# Tuning a nanobody against a Streptomyces DUF1330 protein

Our target is a DUF1330 domain-containing protein from Streptomyces.

Here is its sequence: MPAYIIARSHLKDSSEESKRGMQEYVEAYLRVVEDHPHTHLAQGVVAEVLEGEPREGAYFIQEFPSKEAALEFYHSPEYQKAVAIRQRHSVTEMILVDGAFEYQAD

And here is the starting nanobody, numbered sequentially rather than by an antibody scheme: QVQLVQSGGGLVQAGGSLRLSCAASVRDRNVVLMGWYRQAPGKQRELVADILNTGIDDYADSGKGRFTISRDNAKNTVYLQMNRLKPEDTAVYYCHATLIRTTPKEAWGQGTQVTVSS

Predicted starting complex, target first:
């Protein structure tokens, strides 16, 4: 049964230190992904606000093979090192949501 | 095979401006990072600027204050606006991208010559 990590994130400030820190986070994240396969389902930047007040930040939707795989990734020592970098430079909300059904991609 | 197709470049006098463009022709993966590197004759390829799909940009010192990177995520296209060009900016400029669907991949553009005459 697939599961989804859904996150929203924005920089704490627009300083060069924070921008470089987020670049460093992305590089660290990309190295961890090789051991924890998942699929990026969205590009992050809000295309349009359809209802409600705009919220600062970008949104991420990542599909994992299972809830257990998502938790293994999140709690892995290597990802937690990347998390430390991200938390210094950004405000992030991150949740895990169960998939509604199992499907076969062709 | 991801293809990065570059355009722009050419010959300009010192103090002039150029705009470089680079499009990634992928539709099946996330283009996480796009950017520009340059290589002058006899020198190593060096970062000029890059930008995440979130809009977070970063600049090397050599172009800071003169160069502006931007991207259009819908078109997977990155732009480099280069103002107040100097002869020292003369180089081949390469587009670079990091892409992911499940595993990361990197791609490079073909290169475009920028020549700044005094």
């Amino acid at each position: 049964m697939p599961a989804y990590i859904i996150a929203r994130s924005h920089l704490k400030d627009s300083s060069e230190e924070s921008k470089r820190g987020m670049q460093e986070y992305v590089e660290a994240y990309l190295r961890v992904v090789e051991d924890h396969p998942h699929t990026h389902l969205a590009q992050g930047v809000v295309a349009e606000v359809l209802e409600g007040e705009p919220r600062e930040g970008a949104y991420f939707i990542q599909e994992f093979p299972s809830k257990e795989a998502a938790l293994e990734f999140y709690h892995s020592p290597e990802y937690q090192k990347a998390v430390a970098i991200r938390q210094r430079h950004s405000v992030t909300e991150m949740i895990l949501v169960d998939g509604a059904f199992e499907y076969q991609a062709d | 095979q991801v293809q990065l197709v570059q355009s722009g470049g050419g010959l300009v006098q010192a103090g002039g401006s150029l705009r470089l463009s680079c499009a990634a022709s992928v539709r099946d993966r996330n283009v996480v990072l796009m950017g520009w590197y340059r290589q002058a004759p006899g020198k190593q390829r060096e970062l000029v600027a890059d930008i995440l799909n979130t809009g977070i940009d970063d600049y090397a010192d050599s172009g800071k204050g003169r160069f502006t990177i931007s991207r259009d995520n819908a078109k997977n296209t990155v732009y480099l606006q280069m103002n107040r060009l100097k002869p020292e900016d003369t180089a081949v400029y390469y587009c670079h991208a990091t892409l992911i669907r499940t595993t990361p991949k990197e791609a490079w553009g073909q290169g475009t010559q920028v020549t700044v005459s005094s």

Every structure and every effect on binding we discuss comes from computation, not from experiment.

## 1. Thr54Ile and Thr102Ile

We begin by turning two binder threonines into isoleucines. Thr54, in CDR2, rests against the target's Ala58 and Phe60, while Thr102, in CDR3, lies on its His38 and Thr39.

The mutant underperforms in silico, so the starting design remains our parent, the best design so far. Ile54 keeps the same partners, but Ile102 retains only Thr39. Losing His38 may be the cost, though we cannot separate the two substitutions.

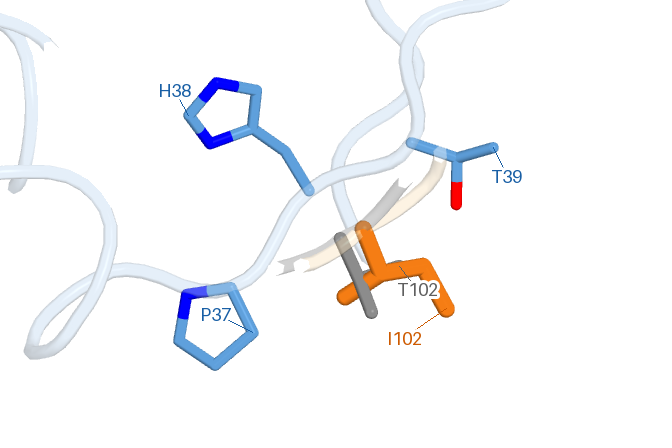
Thr102Ile, with the old side chain in gray, the new one in orange, and target residues Pro37, His38 and Thr39 in blue. Only one of the repeated predictions is pictured each time, with dashes for its possible hydrogen bonds; the text counts only contacts that most of the models share.

## 2. Ile56Leu, Asp57Glu and Ile100Leu

In CDR2, Ile56 nestles among the target's Leu11, Lys19 and Met22, and Asp57 forms a salt bridge with that lysine. In CDR3, Ile100 touches target Val33 and His40. Each substitution preserves its residue's chemical class.

Predicted binding is far worse, and we keep the parent. The mutant cannot be placed reliably on the target, so we have no new contacts to read. Perhaps shifting a branch or lengthening an acid is enough to spoil the fit.

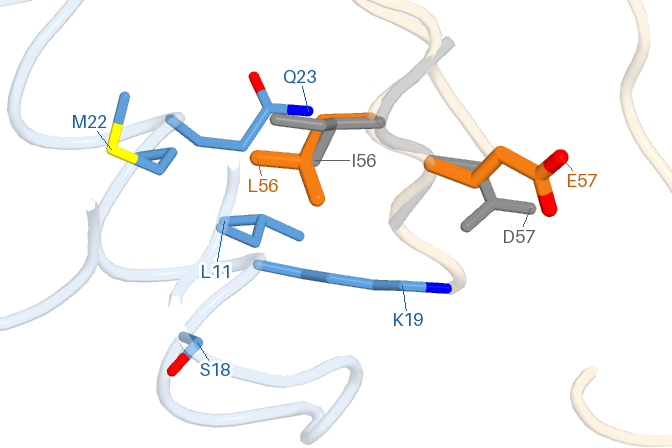
Ile56Leu and Asp57Glu, overlaid on the parent's pose, near target Leu11, Lys19, Met22 and Gln23.

## 3. Asn30Ile, Asp50Gln and Thr102Ile

Now consider two hydrogen bonds: Asn30 in CDR1 makes one to target His40, and Asp50 in CDR2 makes one to target Gln23. We replace both residues, along with Thr102, which sits against target His38 and Thr39.

This mutant outperforms the parent in silico and takes its place. Ile30 lies along the target strand at His40, Ala42 and Gln43, while Gln50 keeps the bond to Gln23 and also presses against it. Ile102 shifts to target Pro37, and the backbone of binder Arg101 gains a hydrogen bond to His40. Broader packing plausibly helps, but the credit belongs to the set.

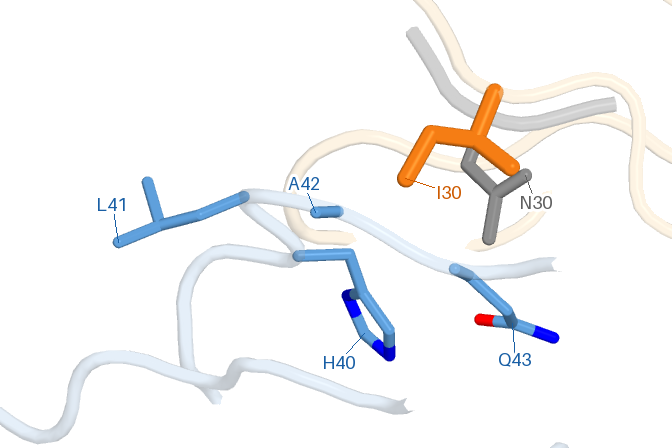
Asn30Ile beside target His40, Leu41, Ala42 and Gln43.

## 4. Gln50Asn, Ile100Tyr and Ile102Ser

Here we shorten Gln50, the partner of target Gln23. We also make Ile100, now resting on target His40, aromatic, and make Ile102, on target Pro37, small and polar.

The modelled interaction gets much weaker, and the parent stays. Tyr100 reaches target Leu30, Val33 and His40, but Asn50 only grazes Gln23, Ser102 leaves Pro37, and binder Arg101 loses its added hydrogen bond. These losses seem to outweigh whatever the ring contributes.

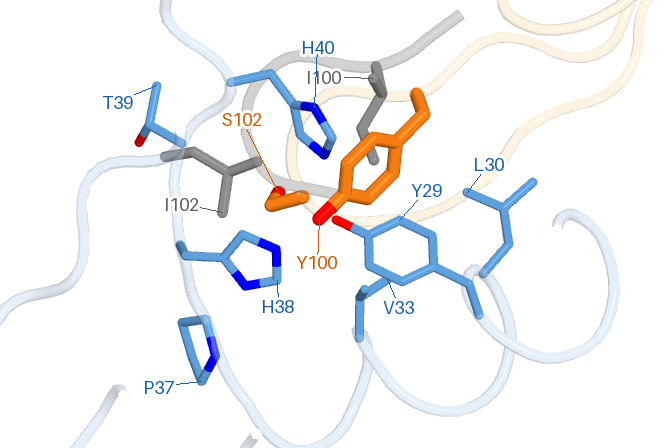
Ile100Tyr and Ile102Ser with target Leu30, Val33, Pro37 and His40.

## 5. Asn53Pro and Ile100Val

Asn53, in CDR2, hydrogen-bonds to the backbone of target Gln43, and Ile100 leans on target His40. Suppose we put in proline and valine.

The pair is predicted to impair binding, so we leave it behind. Val100 still meets His40, and Pro53 touches Gln43 without a hydrogen bond. New contacts appear elsewhere, including a backbone bond from binder Val31 to Gln43, but binder Thr54 comes off target Phe60. Proline's rigid ring may be reshaping CDR2.

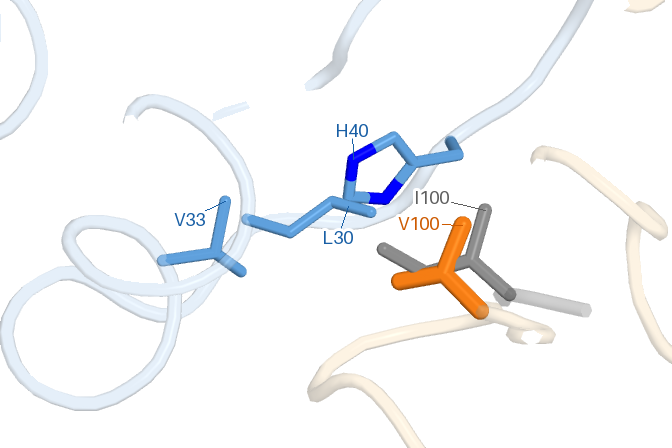
Ile100Val alongside target Leu30, Val33 and His40.

## 6. Leu52Ile and Pro104Asn

Both of these binder positions face helical target residues: Leu52, in CDR2, contacts Gln23 and Val26, and Pro104, in CDR3, contacts Leu30.

In silico, the mutant falls far short of the parent, which we retain. Its placement is too uncertain for contacts to explain why. On chemical grounds, we might suspect the polar, more flexible asparagine facing a leucine, or isoleucine's branching close to the backbone.

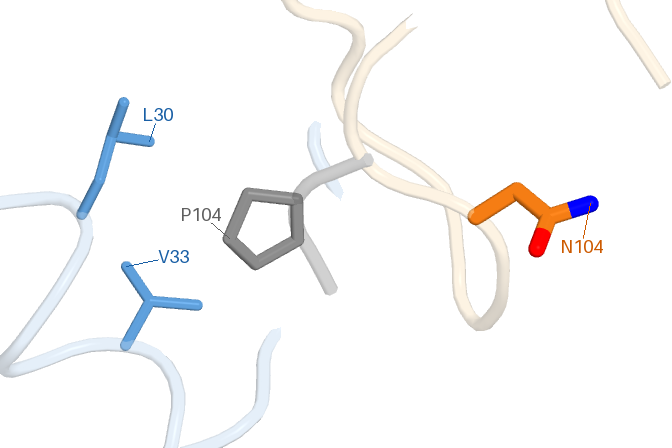
Pro104Asn, superimposed on the parent's pose, by target Leu30 and Val33.

## 7. Thr54Ile and Thr98Ile

Again two threonines become isoleucines. Thr54 sits on the target's Ala58 and Phe60, whereas Thr98, in CDR3, only brushes its Leu30.

The mutant is predicted to bind better and becomes the parent. Ile54 keeps its partners, and Ile98 settles against Leu30. Binder Asn53 engages target Gln43 more fully, and binder Pro104 adds target Val33. Nonpolar side chains probably suit these greasy patches. Notice that Thr54Ile also appears in mutant 1, with the opposite outcome, so its own contribution is unresolved.

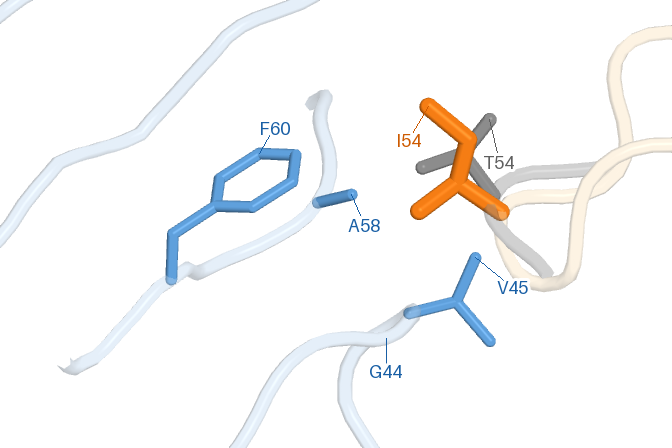
Thr54Ile among target Gly44, Val45, Ala58 and Phe60.

## 8. Ile56Phe and Pro104His

What happens with aromatic rings at these two positions? Ile56 contacts target Leu11, Lys19 and Met22, with its backbone bonded to Gln23. Pro104 now spans target Leu30, Val33 and Glu34.

The substitutions are expected to hurt badly, and neither is kept. Phe56 loses Lys19. His104 holds Leu30 and hydrogen-bonds to Glu34, but gives up the packing against Val33 and Glu34. The larger rings probably fit less snugly than the compact originals.

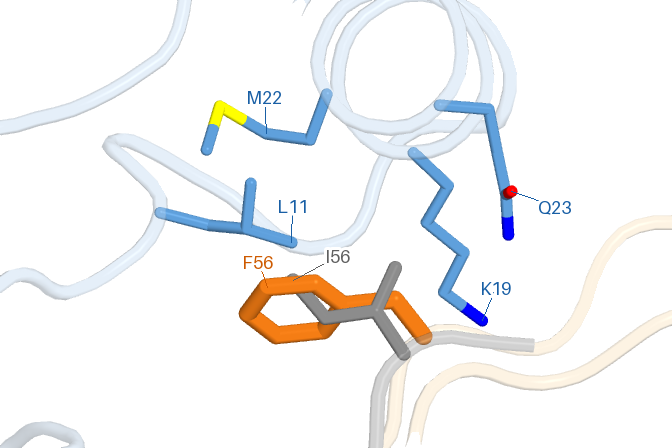
Ile56Phe with target Leu11, Lys19, Met22 and Gln23.

## 9. Ile56Trp and Arg101Thr

This time tryptophan replaces Ile56 at the target's Leu11, Lys19 and Met22. Threonine replaces Arg101, the CDR3 residue whose main chain hydrogen-bonds with target His40.

The modelled interaction weakens sharply, leaving the parent in place. No trustworthy arrangement of the complex emerges, so we can only speculate: tryptophan may be too bulky, or threonine may disturb the CDR3 backbone.

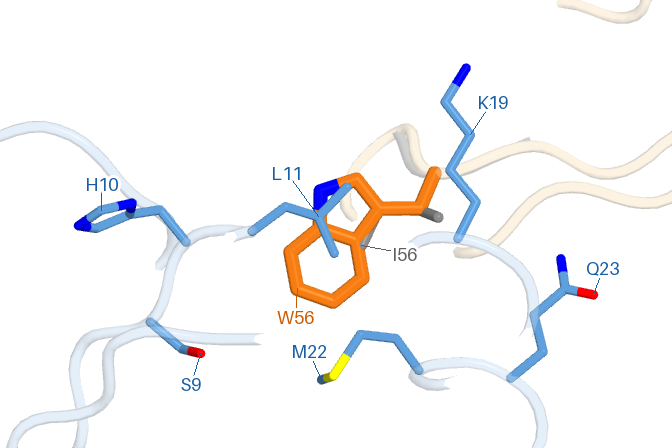
Ile56Trp near target Leu11, Lys19, Met22 and Gln23.

## 10. Ile54Lys, Ile56Val and Ile98Leu

Three binder isoleucines change together. Ile54, on target Ala58 and Phe60, gains a charge. Ile56, on target Leu11, Lys19 and Met22, loses a carbon. Ile98, on target Leu30, moves its branch.

This combination is predicted to bind far worse, and we discard it. The model settles on no dependable binding position. Lysine against a nonpolar patch is a reasonable suspect, but we have no contacts to confirm that.

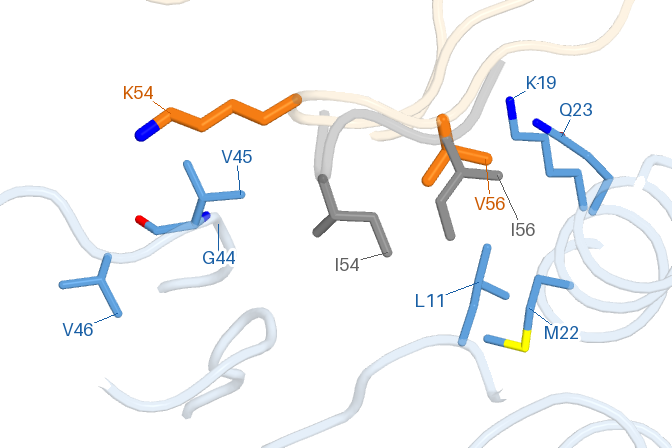
Ile56Val and Ile54Lys, placed on the parent's pose, with target Leu11, Met22, Gly44 and Val45.

## 11. Asn53Ile, Ile56Val and Ile102Trp

Valine again replaces Ile56 at the target's Leu11, Lys19 and Met22. Alongside it we change Asn53, hydrogen-bonded to target Gln43, and Ile102, which rests on target Pro37.

The mutant underperforms heavily in silico, so the parent stands. Ile53 touches Gln43 without the bond, Val56 no longer reaches Met22, and Trp102 finds no new partner. Binder Arg101 also loses a bond to target His40. Valine may simply be too short, although it isn't acting alone.

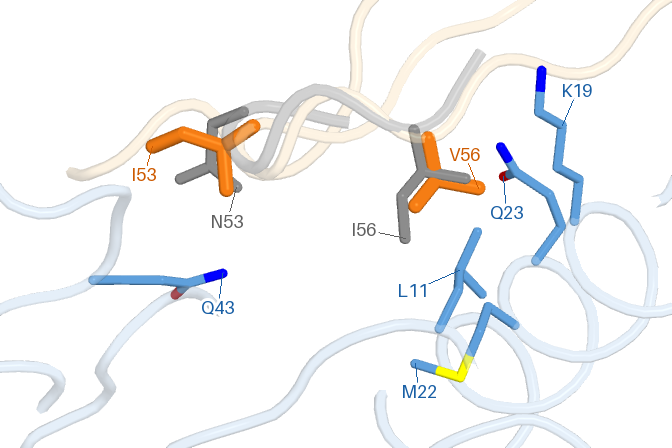
Ile56Val and Asn53Ile beside target Leu11, Lys19, Met22 and Gln43.

## 12. Ile30Leu and Arg101His

Let's turn to the target strand, where binder Ile30 covers His40, Ala42 and Gln43, and binder Arg101 pairs its backbone with His40.

Predicted binding drops steeply, and we stay with the parent. Leu30 holds only Gln43, suggesting that isoleucine's shape matters here. His101 preserves the backbone bonds, so any cost of removing arginine is not visible in these contacts.

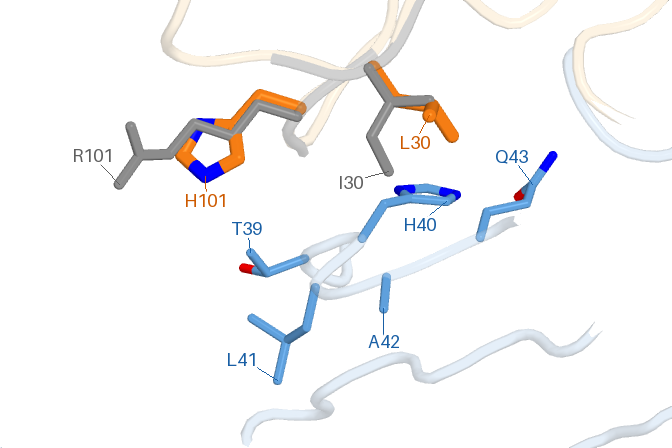
Arg101His and Ile30Leu along target Thr39 through Gln43.

## 13. Leu52Ala and Pro104Tyr

We shrink Leu52, which lies against target Gln23 and Val26, and enlarge Pro104, which lies across target Leu30, Val33 and Glu34.

Together they are predicted to impair binding severely, and both are dropped. Ala52 makes no lasting contact, and Tyr104 keeps only Leu30. Binder Gln50 lets go of Gln23, binder Ile56 loses target Met22, and binder Asp58 approaches the like-charged target Glu16. Leucine's bulk may help seat the whole of CDR2.

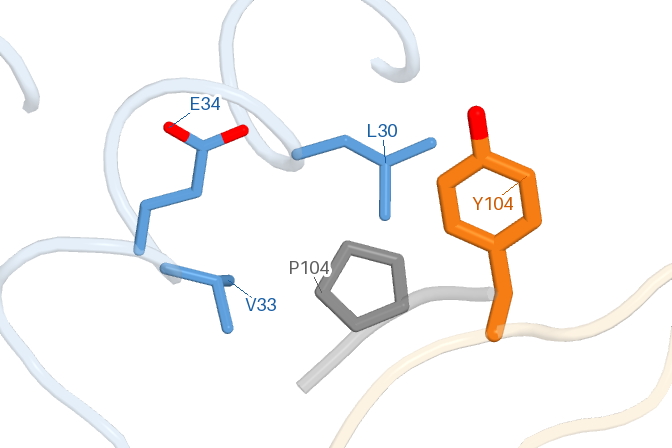
Pro104Tyr facing target Leu30, Val33 and Glu34.

## 14. Asn53His and Ile102Leu

Histidine now takes over from Asn53, the hydrogen-bonding partner of target Gln43, and leucine from Ile102, the neighbor of target Pro37.

The modelled interaction is much weaker, so nothing carries forward. His53 touches Gln43 but forms no bond, and Leu102 moves to target His38 and Thr39. Despite gains elsewhere, binder Arg101 loses its backbone bonds to target His40 altogether. A shift in CDR3 could account for much of the damage.

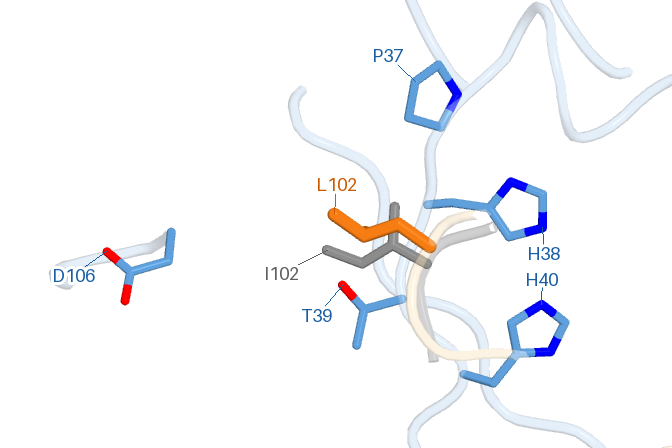
Ile102Leu next to target Pro37, His38, Thr39 and His40.

## 15. Ile30Asn and Gln50Asp

Here we restore two starting residues. In the parent, Ile30 lies on target His40, Ala42 and Gln43, and Gln50 both bonds to and presses on target Gln23.

The reversal is expected to hurt greatly, and we keep the parent. Asn30 merely skims the strand, and Asp50 retains the hydrogen bond without the packing. Binder Arg101 loses a bond to His40, and binder Pro104 leaves target Glu34. This supports Ile30 and Gln50 as a pair, without telling us which matters more.

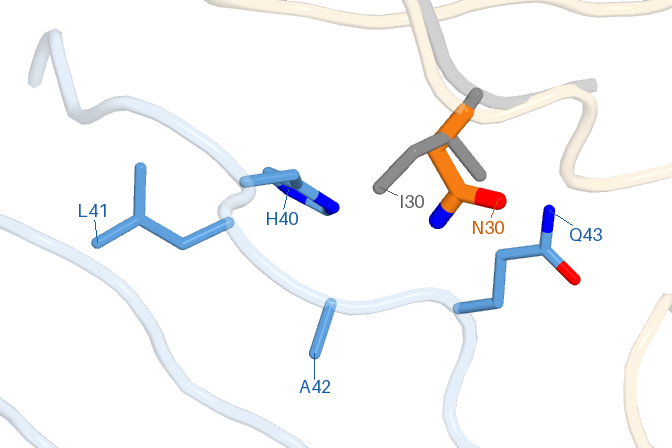
Ile30Asn by target His40, Leu41, Ala42 and Gln43.

## 16. Val32Leu, Arg101Gln and Ile102Leu

Val32, in CDR1, makes only glancing contact with target Val26 and Gln43. We enlarge it while changing Arg101, bonded to target His40, and Ile102, resting on target Pro37.

The mutant is predicted to bind much worse and is set aside. Leu32 reaches target Leu30, but Gln101 hardly meets the target, and Leu102 slides to His38. Both mutants carrying Leu102 lose the His40 backbone pairing, hinting that this position helps align the loop.

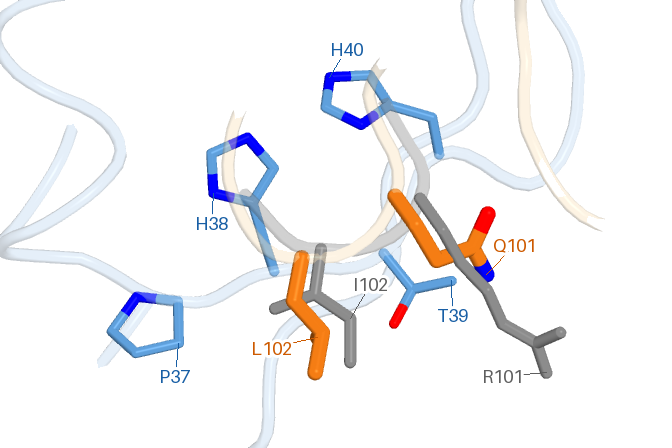
Ile102Leu and Arg101Gln with target Pro37 through His40.

## 17. Leu33Glu, Leu52Phe and Asn53Asp

Next we introduce two acids and a ring. Leu33, in CDR1, scarcely reaches target Gln23. Leu52 contacts target Gln23 and Val26, and Asn53 bonds to target Gln43.

The mutant underperforms by a wide margin in silico, and the parent remains. Phe52 and Asp53 keep their partners, with a new backbone bond from Asp53 to target Val45, but Glu33 finds no stable contact. Binder Gln50 and Ile56 loosen their hold on Gln23, and binder Asp58 nears target Glu16. Extra negative charge may be unwelcome, or the ring may displace its neighbors.

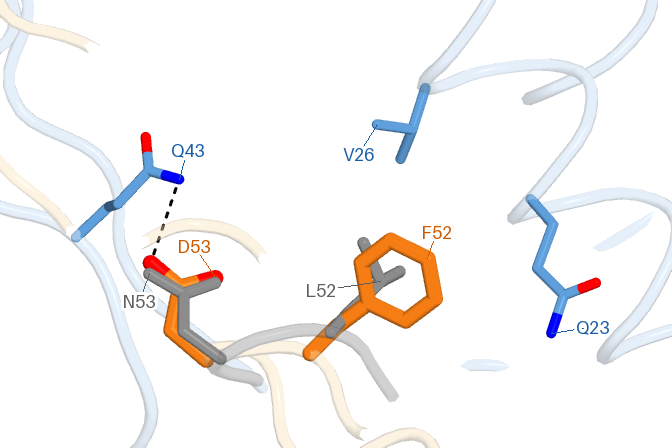
Asn53Asp and Leu52Phe near target Gln23, Val26 and Gln43.

## 18. Leu33Lys and Ile100Leu

Now Leu33, at the fringe of target Gln23, takes a positive charge, and Ile100, against target His40, becomes leucine.

The modelled interaction gets stronger, and we adopt both substitutions. Lys33 forms a salt bridge with target Glu27, and Leu100 contacts target Leu30 as well as His40. Binder Ile98 relinquishes Leu30, while binder Thr103 picks up target Pro37. Charge complementarity is a likely contributor, and would also fit glutamate finding no partner at position 33, though neither substitution is tested alone.

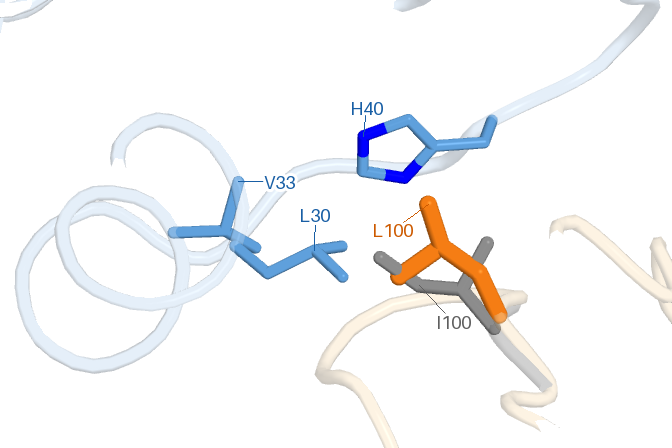
Ile100Leu beside target Leu30, Val33 and His40.

## What the predictions favor

Mutant 18 is our best design overall, predicted to bind far better than the start. It carries Asn30Ile, Leu33Lys, Asp50Gln, Thr54Ile, Thr98Ile, Ile100Leu and Thr102Ile.

Here is its sequence: QVQLVQSGGGLVQAGGSLRLSCAASVRDRIVVKMGWYRQAPGKQRELVAQILNIGIDDYADSGKGRFTISRDNAKNTVYLQMNRLKPEDTAVYYCHAILLRITPKEAWGQGTQVTVSS

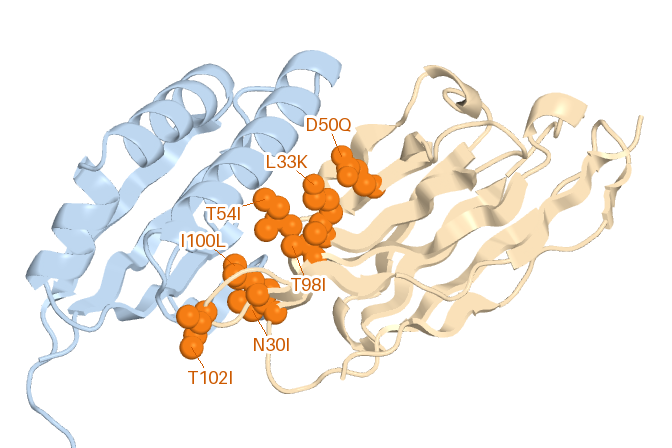
The whole final complex, with the target pale blue, the binder pale orange, and side chains that differ from the start as orange spheres.

So what does this target want? Our substitutions always come in groups, so preferences at single positions are inferences. The predictions favor closely fitted aliphatic side chains. Binder Ile30 and Ile54 cover the target's strands, Leu52 meets its Gln23 and Val26, and Ile56 sits among its Leu11, Lys19 and Met22. In CDR3, Leu100 and Pro104 share target Leu30, and Ile102 rests on target Pro37.

Around that packing, they favor matched polar groups. Binder Gln50 and Asn53 offer amides to target Gln23 and Gln43, and the Arg101 backbone pairs with target His40. Binder Lys33, Asp57, Asp58 and Lys64 form salt bridges with target Glu27, Lys19, Arg20 and Glu16, respectively.

The predictions argue against resizing or rebranching binder Leu52 and Ile56, replacing Asn53 or Pro104, putting a charge at position 54 or an acid at 33, and disturbing the loop around Arg101. They favor keeping those contacts intact while adding nonpolar surface and complementary charge beside them.